User: An arginine in a proline-flanked loop marks the site on this target, an FHA domain-containing protein from Hyphomicrobiales. The binder is a helical minibinder of 94 residues.

Target: MLPHVTLTLARGPDFPDGSVDRGYEIDAPLDADGQLDPALWLEQRVHCRVRRFWLGEPNRDGRLVHRQGGFGGGTWLIDYDDRTTDDDEPGYRLGSHRFIKGEYVSIRDDDTMRTFRVSHVRRS

Starting binder: RRRREFRRWQRFLAPVVASGDLDQLRDAFFSLVDFFYQFFIENPDDNDDGEGEEEVLEQLLFILSFTELFLKYDPNHEHAKEFLKELKRFIRSR

Predicted complex (target, then binder):
Amino acid sequence: MLPHVTLTLARGPDFPDGSVDRGYEIDAPLDADGQLDPALWLEQRVHCRVRRFWLGEPNRDGRLVHRQGGFGGGTWLIDYDDRTTDDDEPGYRLGSHRFIKGEYVSIRDDDTMRTFRVSHVRRS
Amino acid sequence: RRRREFRRWQRFLAPVVASGDLDQLRDAFFSLVDFFYQFFIENPDDNDDGEGEEEVLEQLLFILSFTELFLKYDPNHEHAKEFLKELKRFIRSR
């Protein structure tokens, strides 16, 4: 079963104390080093679910998608169920980070690159 | 834009620096790195018509100073060491 990862918003000017009510829940295809694994993703695609939660906004649900980027690691994207366009989204820096409690992950949320702390990793 | 966001960062960082709290400093460091990439690497011409090279340099030196401060609190932090090197190269290339 895929690890379940909780990301919560790190401290910054908009939220000086961070936020436990703003972030992501991800069923993530992780290798032994806590990095996203394209081969495991391909095997488990339908289970790689993402939920964006943001206080004051409706939750958004989607999936992790790995797309070849012309370099070895490719690009990791969030494909939300409610997205209506085929326009390329900017890449997220998910593949270069470790999903280990206490580490940091950057995700482009709307027009803003925001930093999240890995708050929990639950293995099943 | 970048100037306005930079001033918001200065206000945010002041109490973090005063606290000396490594957890707050670590959060702030990673968030400041993301600010650097967004506004100096990905969007270098983000519509600040009145922003001159002296002001841009001042902003970069502020980021440098915070990175050096963080390394005083956490001297073996590999990501911060690498960022410091990259930032110095970026400043020198201007």

How do they meet?

Reply: All structures and outcomes here come from computation, not from measurement. The binder's first helix lays Arg8, Trp9 and Phe12 against the target loop running from Arg11 to Pro16. Its second helix meets that same Arg11 and crosses target strands bearing Tyr104, Met113 and Thr115.

User: The first candidate has alanine in place of Arg26 and leucine in place of Glu42, both in the binder's second helix. What happens?

Reply: The pair is predicted to be neutral, so the start remains the running best. Arg26 rests against target Tyr104, which alanine hardly reaches. Position 42 trades a faint contact with target Met113 for one with Arg108, and binder Asp34 loses its salt bridge to target Arg93.

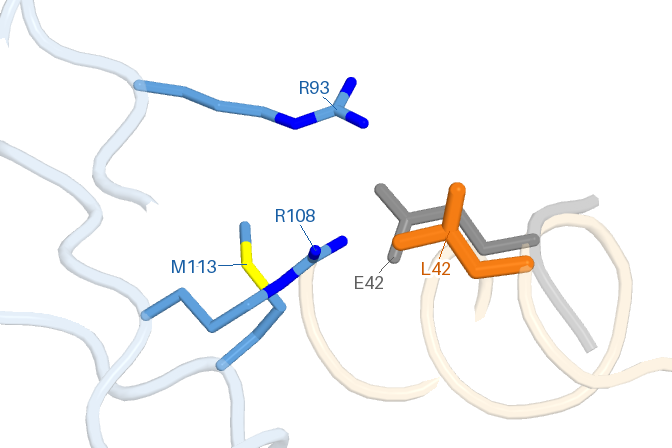
Leucine in place of Glu42 near target Arg93, Arg108 and Met113, with the old side chain gray, the new one orange and target residues blue. The close-ups each come from a single predicted structure, whose polar contacts are dashed; the text goes by what most predictions agree on, which may be fewer bonds.

User: What about leucine in place of Trp9, in the first helix?

Reply: It ranks lower. Tryptophan lies against target Pro13, while the leucine candidate has no reliable placement. Aromatic faces stack well on proline rings, which probably explains the loss.

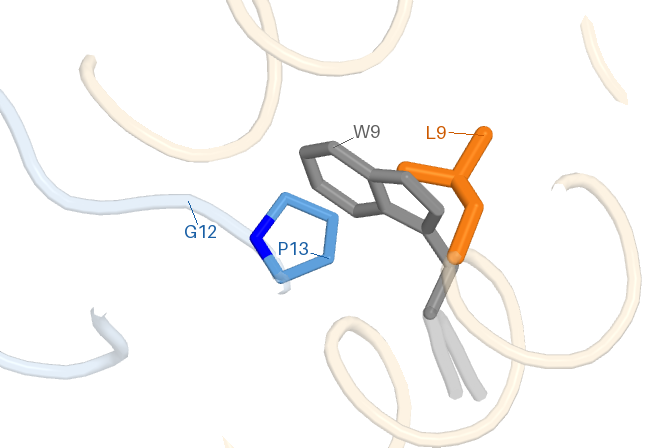
Leucine in place of Trp9, beside target Gly12 and Pro13.

User: And tyrosine in place of neighboring Arg8?

Reply: That is expected to hurt. Arginine contacts target Pro13 and forms a salt bridge with Asp14. The pose with tyrosine is uncertain, but the missing positive charge is a plausible cause.

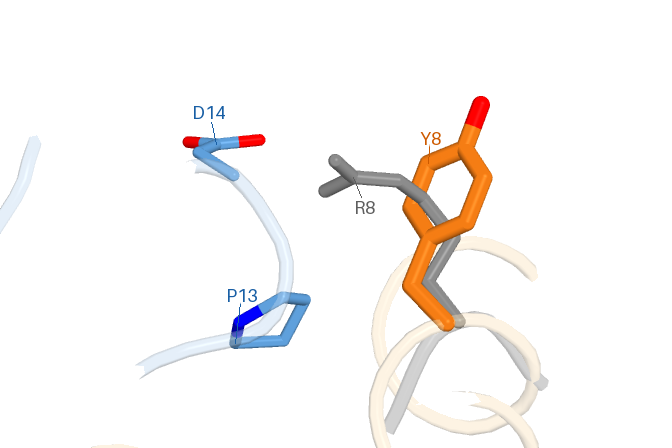
Tyrosine in place of Arg8, overlaid on the earlier pose, with target Pro13 and Asp14.

User: How does lysine in place of Gln38, in the second helix, fare?

Reply: It is predicted to impair binding. Glutamine only grazes target Asp111 and Met113, and the lysine candidate cannot be placed with confidence. Such light contacts do not explain the result.

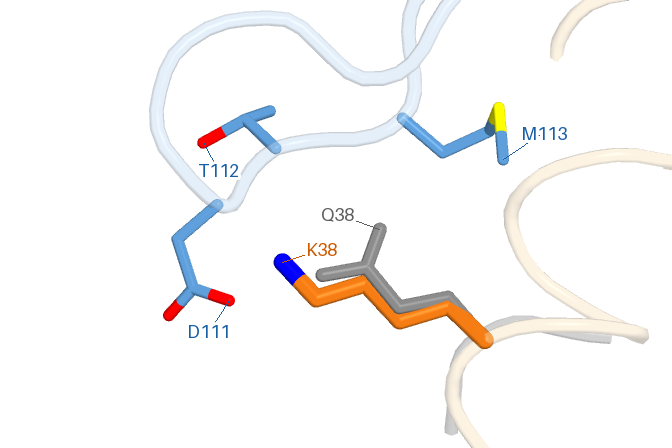
Lysine in place of Gln38, near target Asp111, Thr112 and Met113.

User: And threonine in place of Gln38?

Reply: This also ranks below the running best, again with an unsettled pose. Since both a long charged residue and a short branched one lose, glutamine's neutral amide and reach may suit this spot.

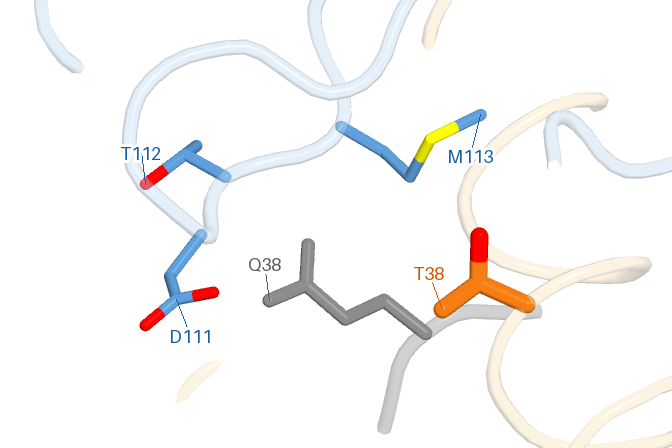
Threonine in place of Gln38, near target Asp111, Thr112 and Met113.

User: What does asparagine in place of Asp27 do, in the same helix?

Reply: It is predicted to be beneficial and becomes the running best. Aspartate forms salt bridges with target Arg11 and Arg117 and a hydrogen bond to Tyr104. Asparagine gives those up, but still nestles against Arg11 and Tyr104 and bonds to the Arg11 backbone.

Elsewhere, binder Asp23 takes over the bond to Tyr104, binder Ser31 gains a backbone hydrogen bond with target Thr115, and binder Tyr37 meets target Tyr92. The binder's Phe12, Gln24 and Asp34 lose their links to target Pro16, Arg11 and Arg93, respectively. A neutral amide may be easier to bury than a carboxylate, letting the helix settle differently.

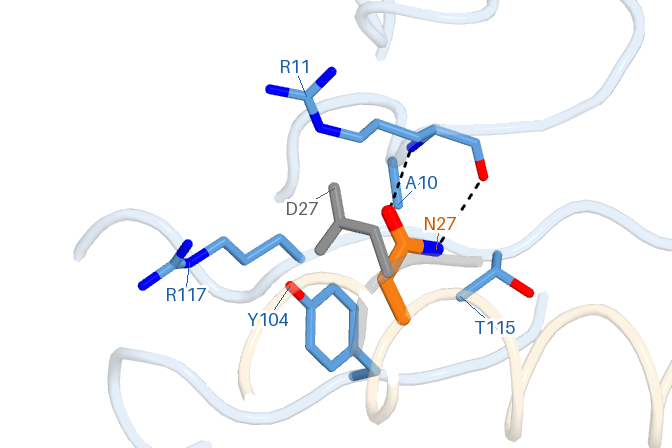
Asparagine in place of Asp27, among target Ala10, Arg11, Tyr104, Thr115 and Arg117.

User: With Asn27 kept, what about methionine in place of Trp9 and threonine in place of Phe12?

Reply: This candidate is expected to be a much weaker binder. The two rings cover the target from Arg11 to Pro13, and without them no dependable pose emerges. Lost aromatic packing is the likely cause, though neither change is isolated.

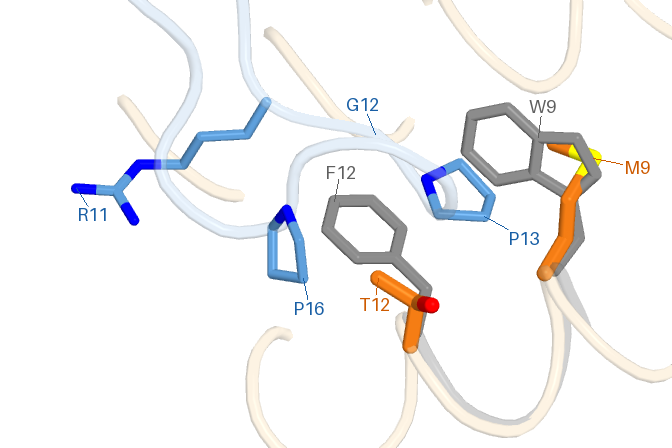
Methionine in place of Trp9 and threonine in place of Phe12, overlaid on the earlier pose, with target Arg11, Gly12, Pro13 and Pro16.

User: And methionine in place of His79, in the fourth helix?

Reply: It ranks about level and is not kept. Histidine skims target His97 and methionine makes fuller contact, apparently to little advantage.

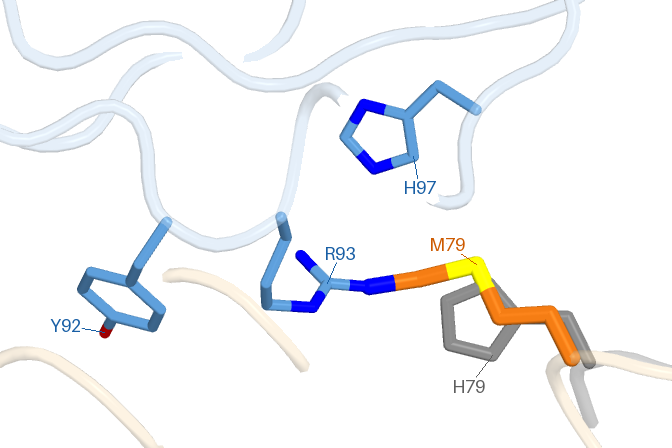
Methionine in place of His79, near target Tyr92, Arg93 and His97.

User: What comes of tryptophan in place of Phe12 together with serine in place of Asp23?

Reply: They are predicted to be strongly deleterious. Phe12 fits against the target's Arg11 loop, while Asp23, in the second helix, bonds to target Tyr104 and pairs with Arg117. The new pose is unreliable; a crowded ring, the lost acid or both could be responsible.

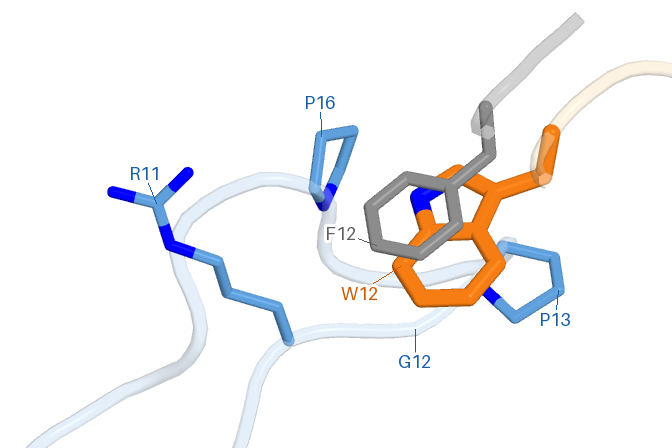
Tryptophan in place of Phe12, beside target Arg11, Gly12, Pro13 and Pro16.

User: How about glutamine in place of Arg8?

Reply: It ranks lower. Glutamine only brushes target Pro13 and Asp14, and the salt bridge is gone, although binder Gln38 gains hydrogen bonds to the target backbone at Asp111 and Met113. Together with the tyrosine result, this suggests that position 8 needs its charge.

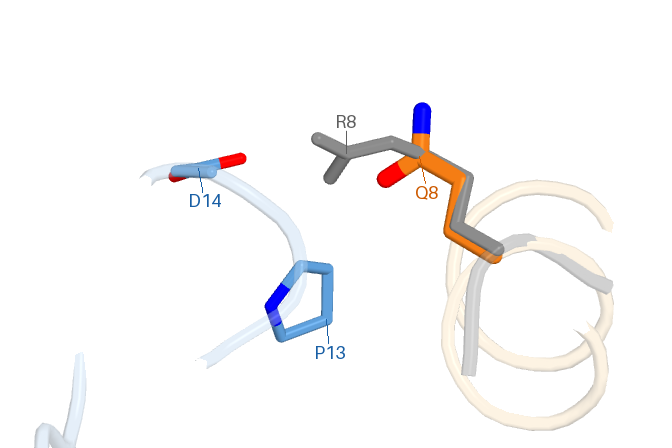
Glutamine in place of Arg8, beside target Pro13 and Asp14.

User: And leucine in place of Phe12 with tyrosine in place of Phe30?

Reply: The combination is expected to hurt badly. Phe12 covers the target's Arg11 loop, and Phe30, in the second helix, lies against target His97, Tyr104 and Thr115. With no trustworthy pose, the cause could be either the missing ring at 12 or the added hydroxyl at 30.

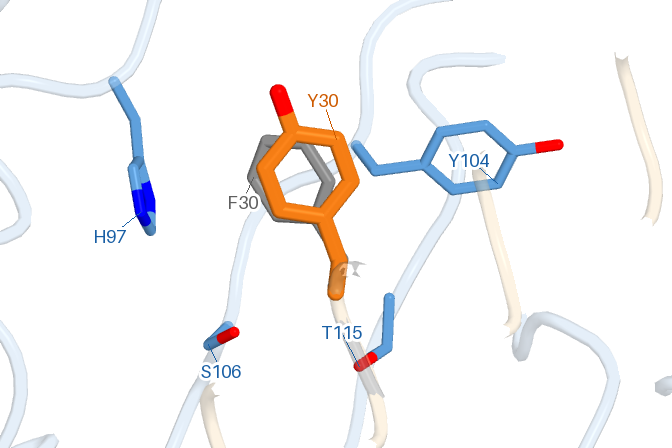
Tyrosine in place of Phe30, overlaid on the earlier pose, with target His97, Tyr104, Ser106 and Thr115.

User: What about alanine in place of Asp34, in the second helix?

Reply: It is predicted to improve binding greatly and becomes the running best. Aspartate hydrogen-bonds to target Ser106 and Thr115 and touches Met113; alanine keeps only the Met113 contact. Binder Phe12 regains target Pro16, and binder Gln38 bonds to the Met113 backbone. Stripping water from the carboxylate probably costs more than its bonds repay, and alanine also favors a helix.

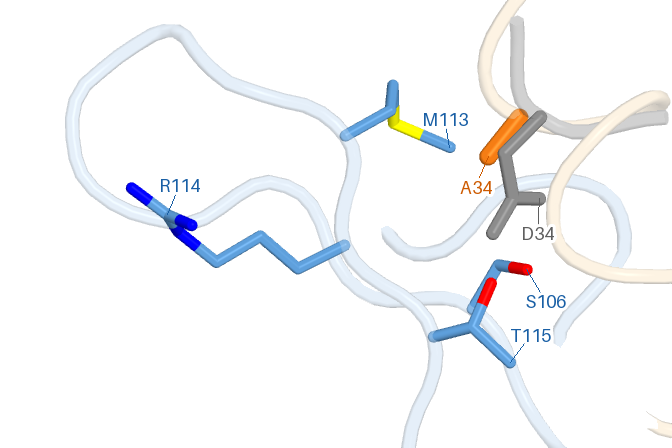
Alanine in place of Asp34, near target Ser106, Met113, Arg114 and Thr115.

User: Building on Asn27 and Ala34, what does valine in place of Phe83 do?

Reply: The predicted effect is neutral, and the running best stays. This fourth-helix phenylalanine scarcely reaches target Tyr92, and valine has no lasting target contact. Binder His79 gains a hydrogen bond to target Ser96, without evident benefit.

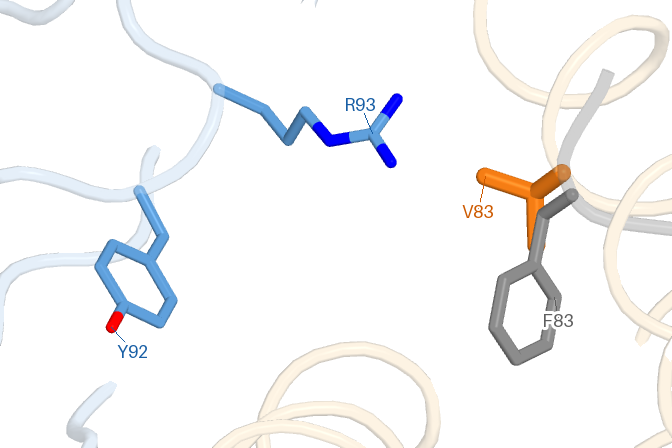
Valine in place of Phe83, near target Tyr92 and Arg93.

User: And glutamine in place of Asn27?

Reply: It ranks far lower. Glutamine keeps the backbone bond to target Arg11 and the contacts with Arg11 and Tyr104, and adds Ala10. Binder Gln38 and Glu42 gain contacts with target Asp111 and Tyr92, respectively, while binder Phe30 leaves target His97. These contacts do not explain so large a drop, though the longer side chain may displace the helix.

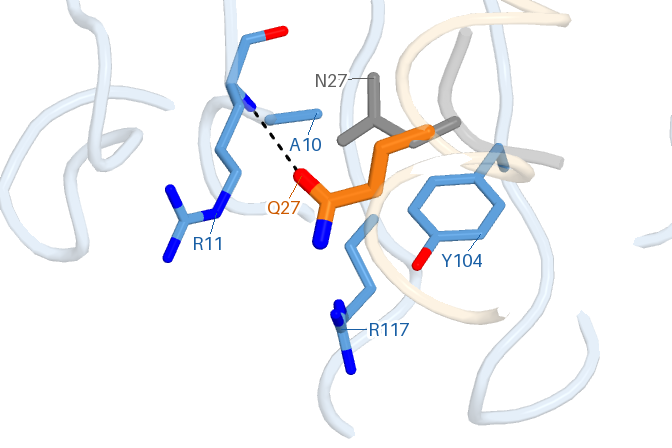
Glutamine in place of Asn27, among target Ala10, Arg11, Tyr104 and Arg117.

User: What happens with glycine in place of Phe30 and tyrosine in place of Phe62?

Reply: This candidate is expected to be a stronger binder, and both changes enter the running best. Glycine gives up the ring's contacts with target His97 and Tyr104 but keeps a backbone hydrogen bond to Thr115. Position 62, in the third helix, has no persistent target contact before or after. Binder Asp23 and Asn27 gain hydrogen bonds with target Arg11, and binder Tyr37 meets target Arg93. Removing bulk may let the second helix sit closer, but neither change can be credited alone.

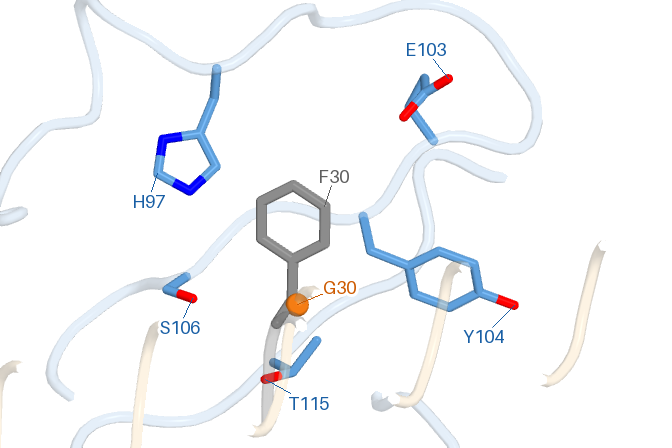
Glycine in place of Phe30, near target His97, Glu103, Tyr104, Ser106 and Thr115.

User: And isoleucine in place of Ala34 with leucine in place of Ile41, both in the second helix?

Reply: They are predicted to impair binding severely. Ala34 sits against target Met113, whereas Ile41 makes no consistent target contact. The new pose is uncertain. Crowding by a branched residue at 34 is plausible, but the changes are not separated.

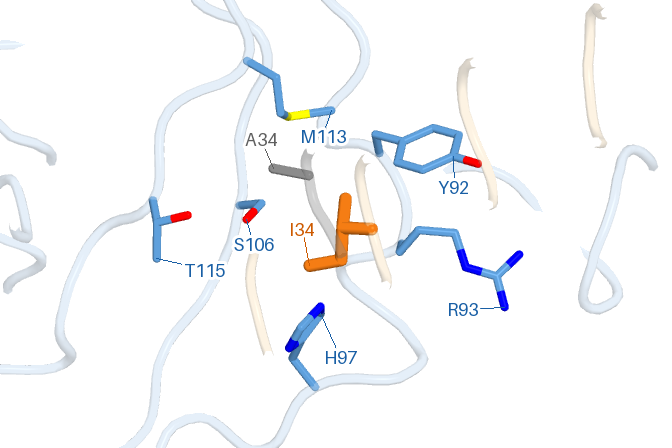
Isoleucine in place of Ala34, among target Tyr92, Arg93, His97, Ser106, Met113 and Thr115.

User: Which design ranks highest overall?

Reply: The one carrying Asn27, Gly30, Ala34 and Tyr62. It ranks far above the start, and its interface is predicted with confidence.

Final binder: RRRREFRRWQRFLAPVVASGDLDQLRNAFGSLVAFFYQFFIENPDDNDDGEGEEEVLEQLLYILSFTELFLKYDPNHEHAKEFLKELKRFIRSR

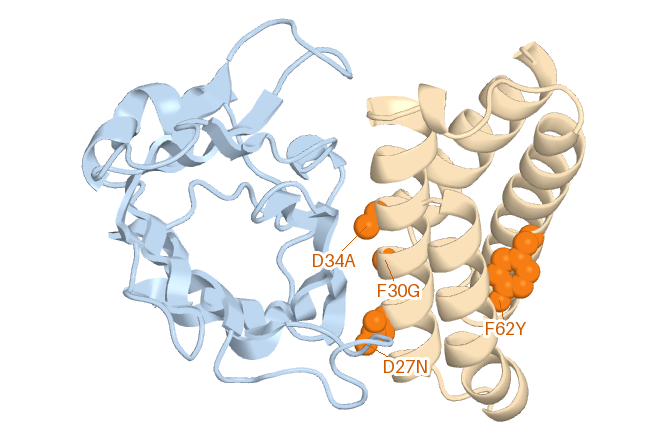
The whole final complex, with the target pale blue, the binder pale orange and side chains that differ from the start as orange spheres.

User: So what does this target want from a binder?

Reply: Along the target's Arg11 loop, the predictions favor a positive Arg8 facing target Asp14, and aromatic Trp9 and Phe12 over target Pro13, though the evidence for Phe12 comes only from paired changes. Target Arg11 itself is held by the binder's acidic Asp23 and short, neutral Asn27.

Over the target strands, they favor small side chains: alanine at binder position 34 and, less certainly, glycine at 30. Binder Gln38 bonds to the target backbone at Met113. Around this core, the binder's Arg26, Glu42 and Glu86 pair with target Glu103, Arg108 and Arg93, respectively, though their value is unproven, and the changes at binder positions 79 and 83 matter little.

The predictions argue against stripping the first helix of its rings or its charge at 8, lengthening the amide at 27, putting lysine or threonine at 38, and placing an acid, or probably bulk, at 34. A close fit appears to count for more here than additional polar contacts.